The target was a DUF1905 domain-containing protein from Prolixibacteraceae.

Target sequence: MTKKFKFEATLINGPFKGVYAEFPFDSHKEFGTKRHVWCQVSIDGHVVSMNLLPNGKGGHWLHLKKEIRDKIGKREGDNITIELQQAPKPRTVEIPDYLQWLLDNDCDMKKYFDKLPISGKKFWIQHIEESKNDDTKVERVNRFFEFLHKHYAHKS

Starting minibinder sequence: DESEEEEIVKVLLKFLIRFFESGLSPRQVIREFLKSPEFQEFMRALSKRRGFPSVRRPLIKFLIELSKELEEERRQ

Computed backbone of the complex, before any changes:
């Protein structure tokens, strides 16, 4: 059973012209870590999942991207109401159907894909998906599989 | 003995024969093909080849086009 937190926060400016909401509790005590904590968050009723990030001063805060701020109509200096609950870290990325079908039916390639860190999975999938030409998309899928084979076909 | 192309053709022919016999809609045929032993054999034959990219391109393109058609049907 995961504890829920409810609190109000004032949006403040932070690094890289970002806008943040400070978490007013002791994250180390509450979550047992000084690192990122993956959370499901409700911000003025808008539900989103994001990391509760270390703020460099022993505390933690939420980075409210412009997309979120636009949806709730808030900016730096405004108050927001936050409900927050730790959630299991996502172990998946959104994999396009065609790529999932290829992976599900090639056990070696699936094995290599599973070894690729989540950030690498997201990079390659975005790279494949942003192509606007199907022939280019096919090429990028092939390059991805060549990359996986080249870097992960070796073994213990 | 058997060439890579001959093995692929055999797998596709087995599937096409089942398609003609099935009476299923094109959408159902695709789903059954992707679950079928024929597709699994097809993928294994491809994975055993030298020069992975040259053999997989038609399959990748087919699956990309298929996923688009299925997404469009869901939105209707």
């Amino acid at each position: 059973m995961t504890k829920k937190f409810k609190f109000e926060a004032t949006l403040i400016n932070g690094p890289f012209k970002g806008v943040y909401a400070e978490f007013p509790f002791d994250s180390h005590k509450e979550f047992g870590t000084k690192r990122h904590v993956w959370c499901q968050v409700s911000i003025d009723g808008h539900v989103v999942s994001m990391n509760l990030l270390p703020n460099g001063k022993g505390g933690h805060w939420l980075h409210l991207k412009k997309e979120i701020r636009d949806k709730i109509g808030k900016r730096e200096g405004d108050n927001i109401t936050i409900e927050l609950q730790q959630a299991p870290k996502p172990r998946t990325v959104e994999i396009p159907d065609y790529l999932q079908w290829l992976l599900d039916n090639d056990c070696d390639m699936k094995k290599y894909f599973d070894k690729l860190p989540i950030s690498g999975k997201k990079f390659w999938i975005q790279h494949i998906e942003e192509s606007k030409n199907d022939d280019t998309k096919v090429e990028r899928v092939n390059r991805f599989f060549e990359f996986l084979h080249k870097h992960y076909a070796h073994k213990s | 003995d058997e060439s890579e192309e001959e093995e692929i053709v055999k797998v596709l022919l087995k599937f096409l024969i089942r398609f003609f016999e099935s009476g299923l809609s094109p959408r159902q045929v695709i789903r059954e093909f992707l679950k079928s032993p024929e597709f699994q054999e097809f993928m294994r034959a491809l994975s055993k080849r030298r020069g992975f990219p040259s053999v997989r391109r038609p399959l990748i393109k087919f699956l990309i086009e298929l996923s688009k058609e299925l997404e469009e049907e869901r939105r209707q």

All structures and binding outcomes here were predicted by computation, and none was measured.

## Design 1

The combination p.Arg31Glu + p.Arg56Gln + p.Lys61Arg + p.Glu71Lys was computed to be favorable and became the best design so far. On binder helix 4, Arg61 preserved lysine's salt bridge to target Asp135 and its packing against Val138, while Gln56 lost arginine's contact with target Phe145. Binder positions 31 and 71 had no consistent partner before or after, so the contacts left the gain unexplained.

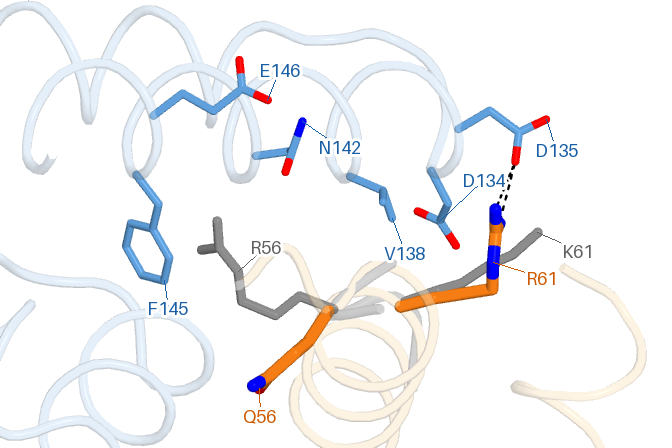
The replacements p.Lys61Arg + p.Arg56Gln are shown near target Asp135, Val138 and Phe145, with old side chains gray, new ones orange and target residues blue. Each close-up shows one of several predicted models, with close polar atoms joined by dashes; some don't hold up in repeat predictions, and the text doesn't count them.

## Design 2

The pair p.Arg57Thr + p.Ile64Gln was computed to be strongly unfavorable and was dropped. Binder Arg57 had touched target Val138 and paired with Glu139, while binder Ile64 had nestled against target Tyr98, Lys137 and Val138. The variant could not be placed reliably on the target. Removing a complementary charge and putting an amide on a largely nonpolar patch were both plausible costs.

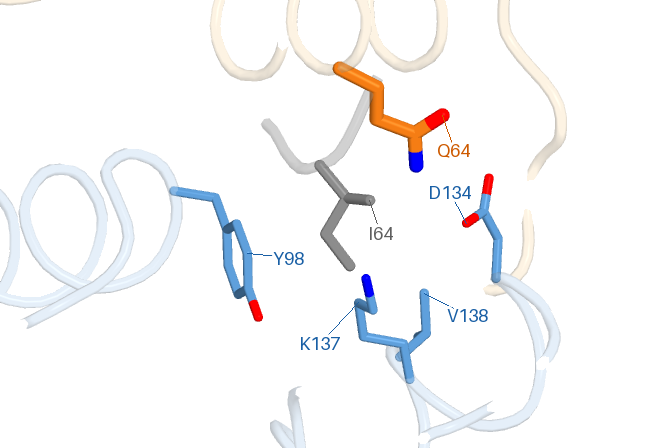
The replacement p.Ile64Gln is overlaid on the earlier pose beside target Tyr98, Lys137 and Val138.

## Design 3

Next, p.Arg27His + p.Leu63Ile + p.Ile64Asn was computed to be unfavorable, leaving design 1 in place. Arg27, on binder helix 2, had formed a salt bridge with target Asp97, and binder Leu63 had lain against target Tyr98, Trp101 and Leu102. No dependable binding arrangement emerged. A polar residue at binder position 64 was again suspect, although the shorter, mostly neutral histidine or the altered branching at 63 could also have mattered.

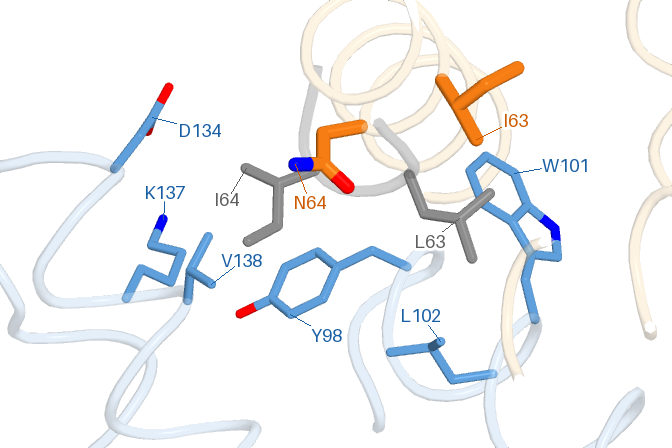
The replacements p.Ile64Asn + p.Leu63Ile are overlaid on the earlier pose near target Tyr98, Trp101, Leu102 and Val138.

## Design 4

The replacements p.Leu63Thr + p.Glu69Ile were computed to be favorable and were carried forward. Binder Thr63 touched target Tyr98, Trp101 and Leu102 just as leucine had, suggesting that a small, partly polar side chain sufficed there. Binder position 69 stayed off the interface, and binder Ser67 lost its contact with target Trp101. No new contact accounted for the improvement.

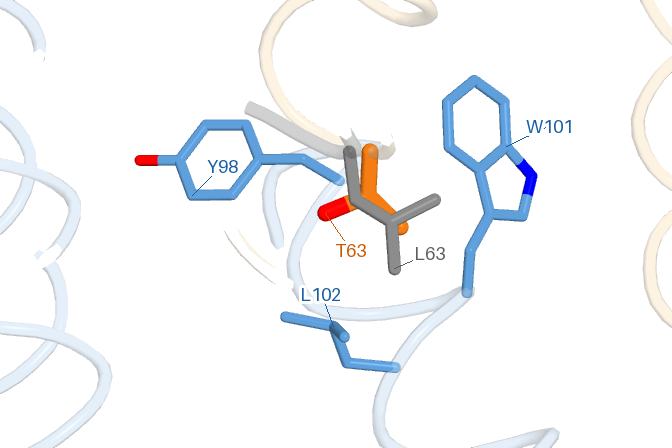
The replacement p.Leu63Thr is shown with target Tyr98, Trp101 and Leu102, the old binder overlaid on the new pose.

## Design 5

Against design 4, p.Phe42Glu + p.Arg50Leu was computed to be unfavorable and was discarded. Neither binder position, in helix 3 and a loop respectively, consistently touched the target. Elsewhere, binder Arg57 gained contact with target Asn142, but binder Gln40 lost a hydrogen bond to target Asn105 and binder Leu66 left target Trp101. Exchanging an aromatic ring for a charge may have disturbed the binder's own packing.

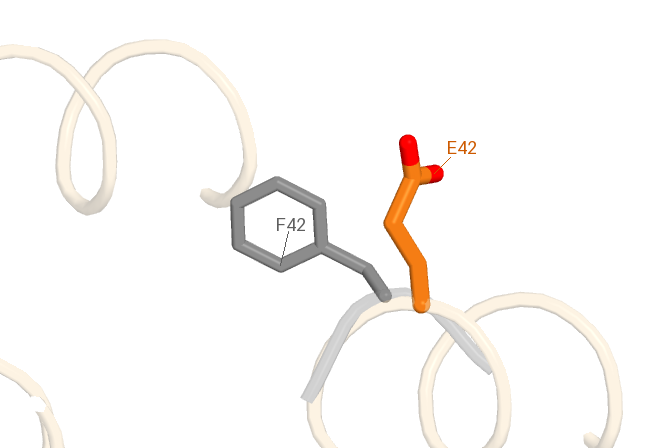
The replacement p.Phe42Glu is shown with the old binder overlaid on the new pose and no target residue near enough to draw.

## Design 6

The set p.Ile30Trp + p.Leu59Tyr + p.Ile60Val + p.Ile64Glu was computed to be highly unfavorable and was not kept. All four binder residues had supplied nonpolar contacts with the target: Ile30 with Trp101, Leu59 with Leu102, Ile60 with Leu102, Val138, Val141 and Asn142, and Ile64 with the Tyr98 patch. The variant had no trustworthy placement. Crowding by larger rings, a gap left by valine or a buried charge could each have contributed.

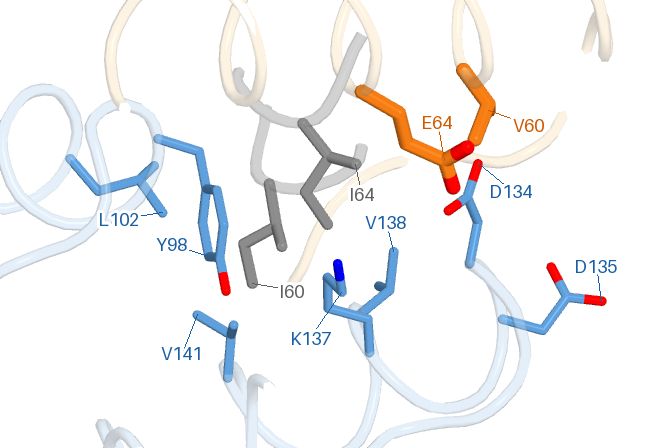
The replacements p.Ile60Val + p.Ile64Glu are overlaid on the earlier pose near target Tyr98, Leu102, Val138 and Val141.

## Design 7

Together, p.Ser54Glu + p.Glu65Ile + p.Ser67Ala were computed to be favorable, giving a new best design so far. Binder Glu65 had sat near target Asp134, so neutral isoleucine may have relieved repulsion without making a contact itself. Binder Ala67 kept serine's packing against target Tyr98, and position 54 remained out of contact. Binder Glu31 also gained a hydrogen bond to target Trp101. The individual contributions could not be separated.

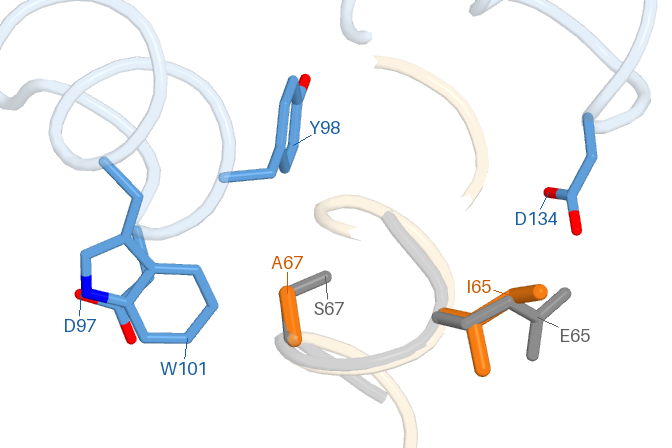
The replacements p.Ser67Ala + p.Glu65Ile are shown with target Asp97, Tyr98, Trp101 and Asp134.

## Design 8

Adding p.Ile30Val + p.Pro58Val was computed to be unfavorable, so design 7 stood. On binder helix 2, the shorter Val30 no longer reached target Trp101, while position 58 had no partner in either form. Binder Met43 and Ala67 gained packing on target Asn105 and Trp101, respectively, but the polar links from binder Arg27, Glu31 and Gln40 disappeared. Ile30 may have helped seat this side of the binder.

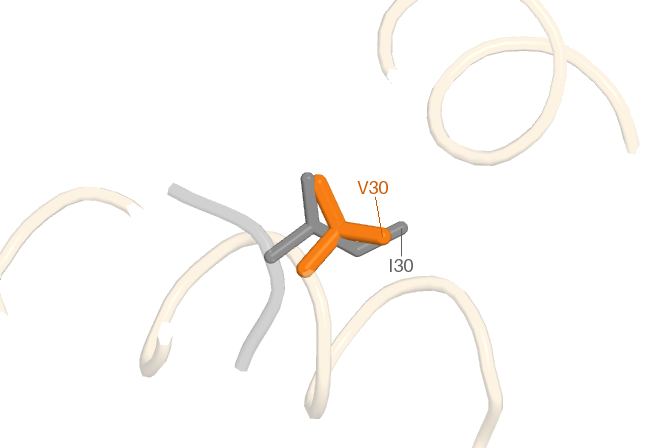
The replacement p.Ile30Val is shown with the old binder overlaid on the new pose and no target residue within drawing range.

## Design 9

The pairing p.Glu6Ala + p.Ile30Val was computed to be strongly unfavorable and was set aside. Position 6, on binder helix 1, made no lasting contact. Val30 did touch target Trp101 this time, but the binder shifted. Its Phe39, Ala67 and Arg74 found new partners, while its Glu31 and Gln40 lost their hydrogen bonds and Thr63 left target Trp101. Two setbacks cast suspicion on Val30, though it was never tested alone.

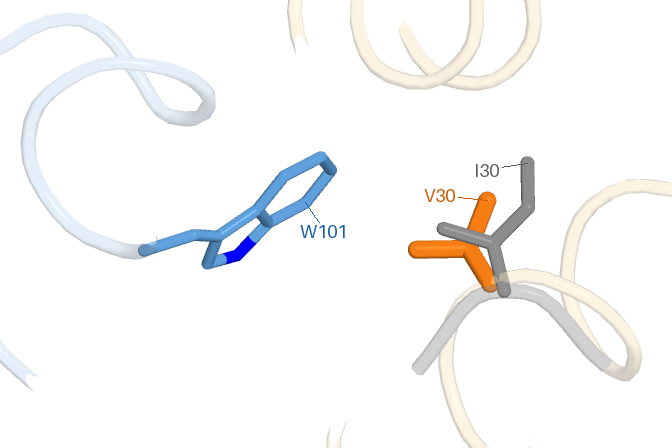
The replacement p.Ile30Val is shown beside target Trp101, with the old binder overlaid on the new pose.

## Design 10

The replacements p.Lys14Ala + p.Ser22Pro were computed to be favorable, and both were retained. Neither binder position engaged the target before or after, so contacts offered no explanation. Alanine suits a helix and proline can stiffen a loop, which might have steadied the binder's fold.

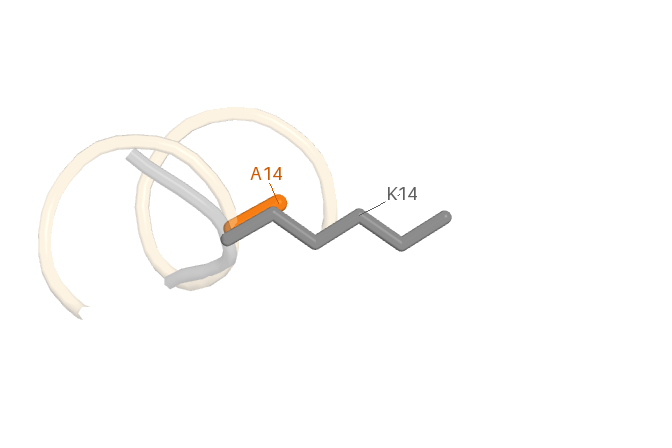
The replacement p.Lys14Ala is shown with no target residue close enough to draw.

## Design 11

Built on design 10, p.Asp1Ser + p.Leu24Lys + p.Leu70Val was computed to be favorable and became the best design so far. Binder Val70 maintained leucine's contact with target Trp101, suggesting that a smaller hydrophobic group was enough near the end of helix 4. Binder loop positions 1 and 24 had no steady partners, and the source of the gain remained unclear.

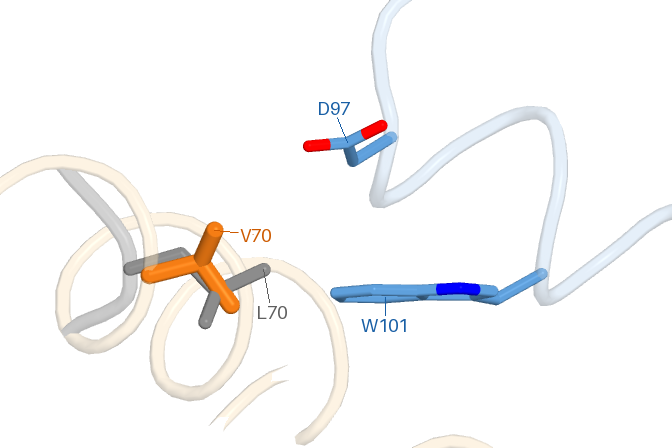
The replacement p.Leu70Val is shown near target Asp97 and Trp101, with the old binder overlaid on the new pose.

## Design 12

The pair p.Gln56His + p.Leu66Ser was computed to be roughly neutral and was not adopted. By this stage binder Gln56 touched target Phe145 and hydrogen-bonded to Asn142; histidine kept the former contact and bonded to target Asp106 instead. Binder Ser66 still touched target Trp101. Both positions seemed tolerant, unless opposing effects had canceled.

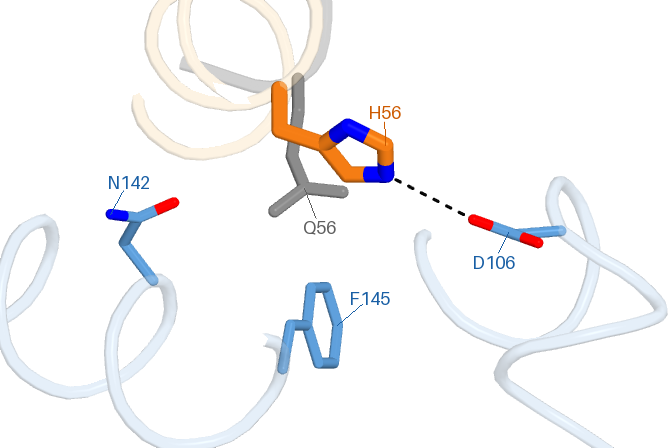
The replacement p.Gln56His is shown with target Asp106, Asn142 and Phe145.

## Design 13

Relative to design 11, p.Ile30Tyr + p.Thr63Val + p.Val70Ala was computed to be very unfavorable and was dropped. Binder Tyr30 and Val63 kept their predecessors' partners, but Ala70 only grazed target Trp101, and binder Gln40 lost its hydrogen bond to target Asn105. New packing by binder Arg27, Ile60 and Lys68 did not compensate. A poorer fit around the tryptophan, with too little bulk at 70 or too much at 30, was one possible reading.

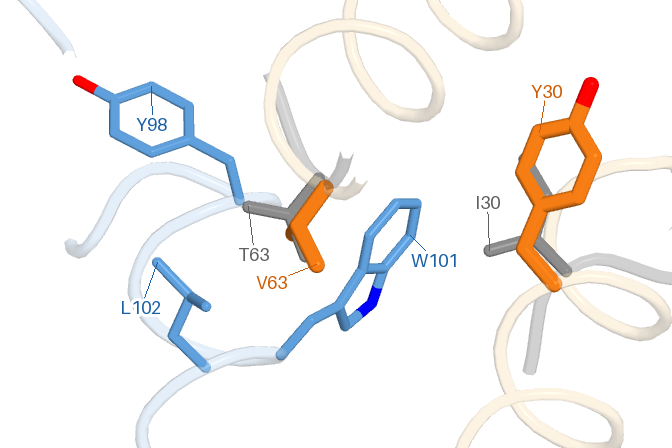
The replacements p.Thr63Val + p.Ile30Tyr are shown with target Tyr98, Trp101 and Leu102.

## Design 14

The set p.Ile30Phe + p.Glu31Ile + p.Lys68Val was computed to be strongly unfavorable and went no further. Binder Ile30 and Glu31 had both rested against target Trp101, with Glu31 also accepting a hydrogen bond, and binder Lys68 had paired with target Asp134. The variant's placement was too uncertain to assign contacts. Chemically, however, isoleucine and valine could reproduce neither polar interaction.

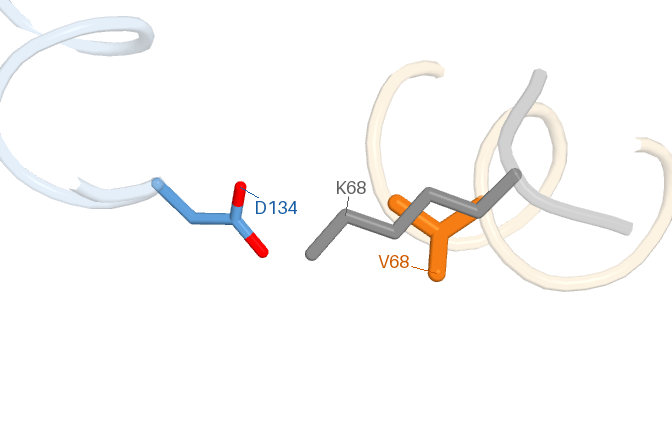
The replacement p.Lys68Val is shown beside target Asp134.

## Design 15

With p.Glu31Leu + p.Arg75Leu, the change was computed to be highly unfavorable, and design 11 remained the best design so far. Binder Leu31 still lay against target Trp101 but could not accept a hydrogen bond from its indole NH. Since binder position 75 had no target partner in either form, that missing bond was the likelier cause, although an indirect effect of Leu75 was not excluded.

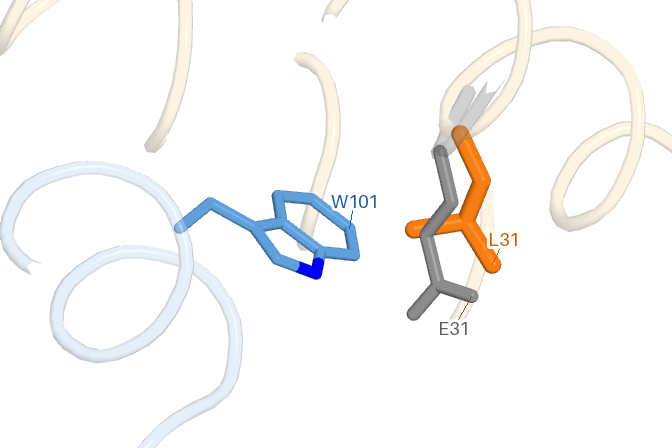
The replacement p.Glu31Leu is shown beside target Trp101.

## Design 16

The combination p.Arg61Ile + p.Ile64Trp + p.Leu66Met was computed to be very unfavorable and was discarded. Binder Ile61 kept contact with target Val138 but gave up the salt bridge to Asp135. Binder Trp64 retained target Tyr98 and Lys137 and added packing and a hydrogen bond with Asp134, yet lost Val138. Binder Met66 stayed on target Trp101. The lost charge pair or the ring's bulk may have outweighed the new bond.

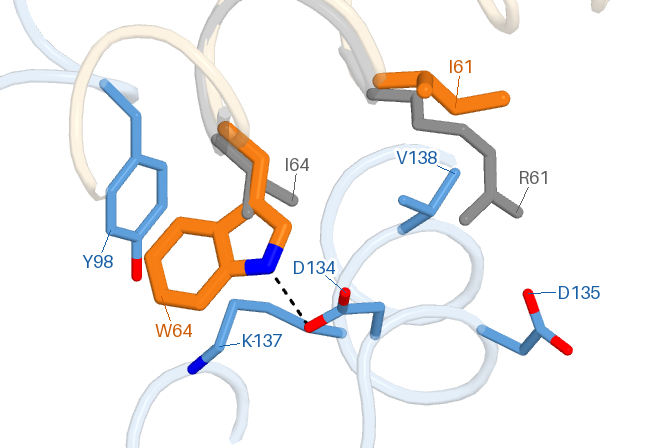
The replacements p.Ile64Trp + p.Arg61Ile are shown with target Tyr98, Asp134, Asp135, Lys137 and Val138.

## Design 17

The pair p.Glu2Lys + p.Gly51Ser was computed to be favorable and was kept. On binder helix 1, Glu2 had lacked a partner, whereas Lys2 formed a salt bridge with target Asp135. Binder loop position 51 stayed out of contact. Charge reversal beside an acidic patch was a plausible explanation, though the two replacements were not tested separately.

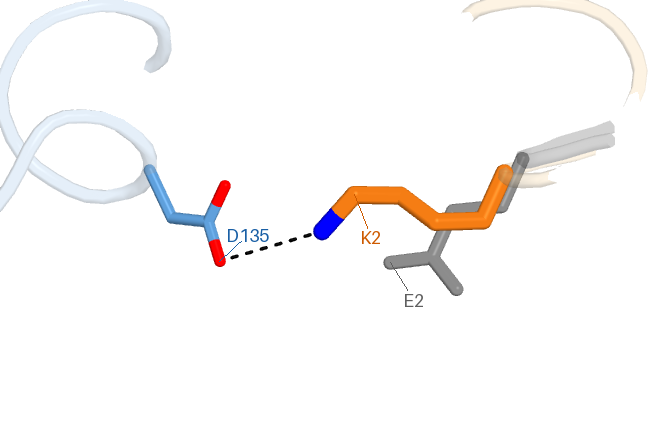
The replacement p.Glu2Lys is shown beside target Asp135.

## What the predictions favored

Design 17 was the overall best, carrying the replacements from designs 1, 4, 7, 10, 11 and 17. It was computed to be far more favorable than the start, and its interface was predicted with confidence.

Final sequence: SKSEEEEIVKVLLAFLIRFFEPGKSPRQVIEEFLKSPEFQEFMRALSKRRSFPEVQRPLIRFTIILAKIVKEERRQ

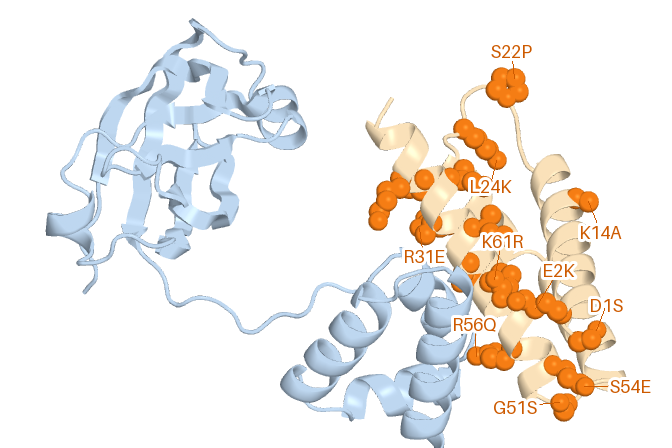
The final complex is shown with the target pale blue, the binder pale orange and side chains that differ from the start as orange spheres.

The predictions favored a mostly nonpolar face on binder helix 4, with Leu59, Ile60, Thr63, Ile64 and Ala67 covering the patch around target Tyr98, Leu102, Val138 and Val141. Small side chains served at 63 and 67. Isoleucine appeared preferable at 64, where every polar, charged or bulky alternative belonged to an unfavorable design, always alongside other replacements.

Around target Trp101, they favored aliphatic packing from binder Ile30, Leu34, Leu66 and Val70, plus a hydrogen-bond acceptor such as Glu31. Nearby, binder Gln40 hydrogen-bonded to target Asn105. The target's acidic residues were best met by positive binder side chains: Arg27 for Asp97, Arg57 for Glu139, Lys68 for Asp134, and both Lys2 and Arg61 for Asp135.

With the caution that no replacement was tested alone, the predictions argued against resizing binder Ile30, replacing Ile64, making Glu31 nonpolar, trimming position 70 to alanine, removing those salt bridges or leaving a negative charge beside target Asp134.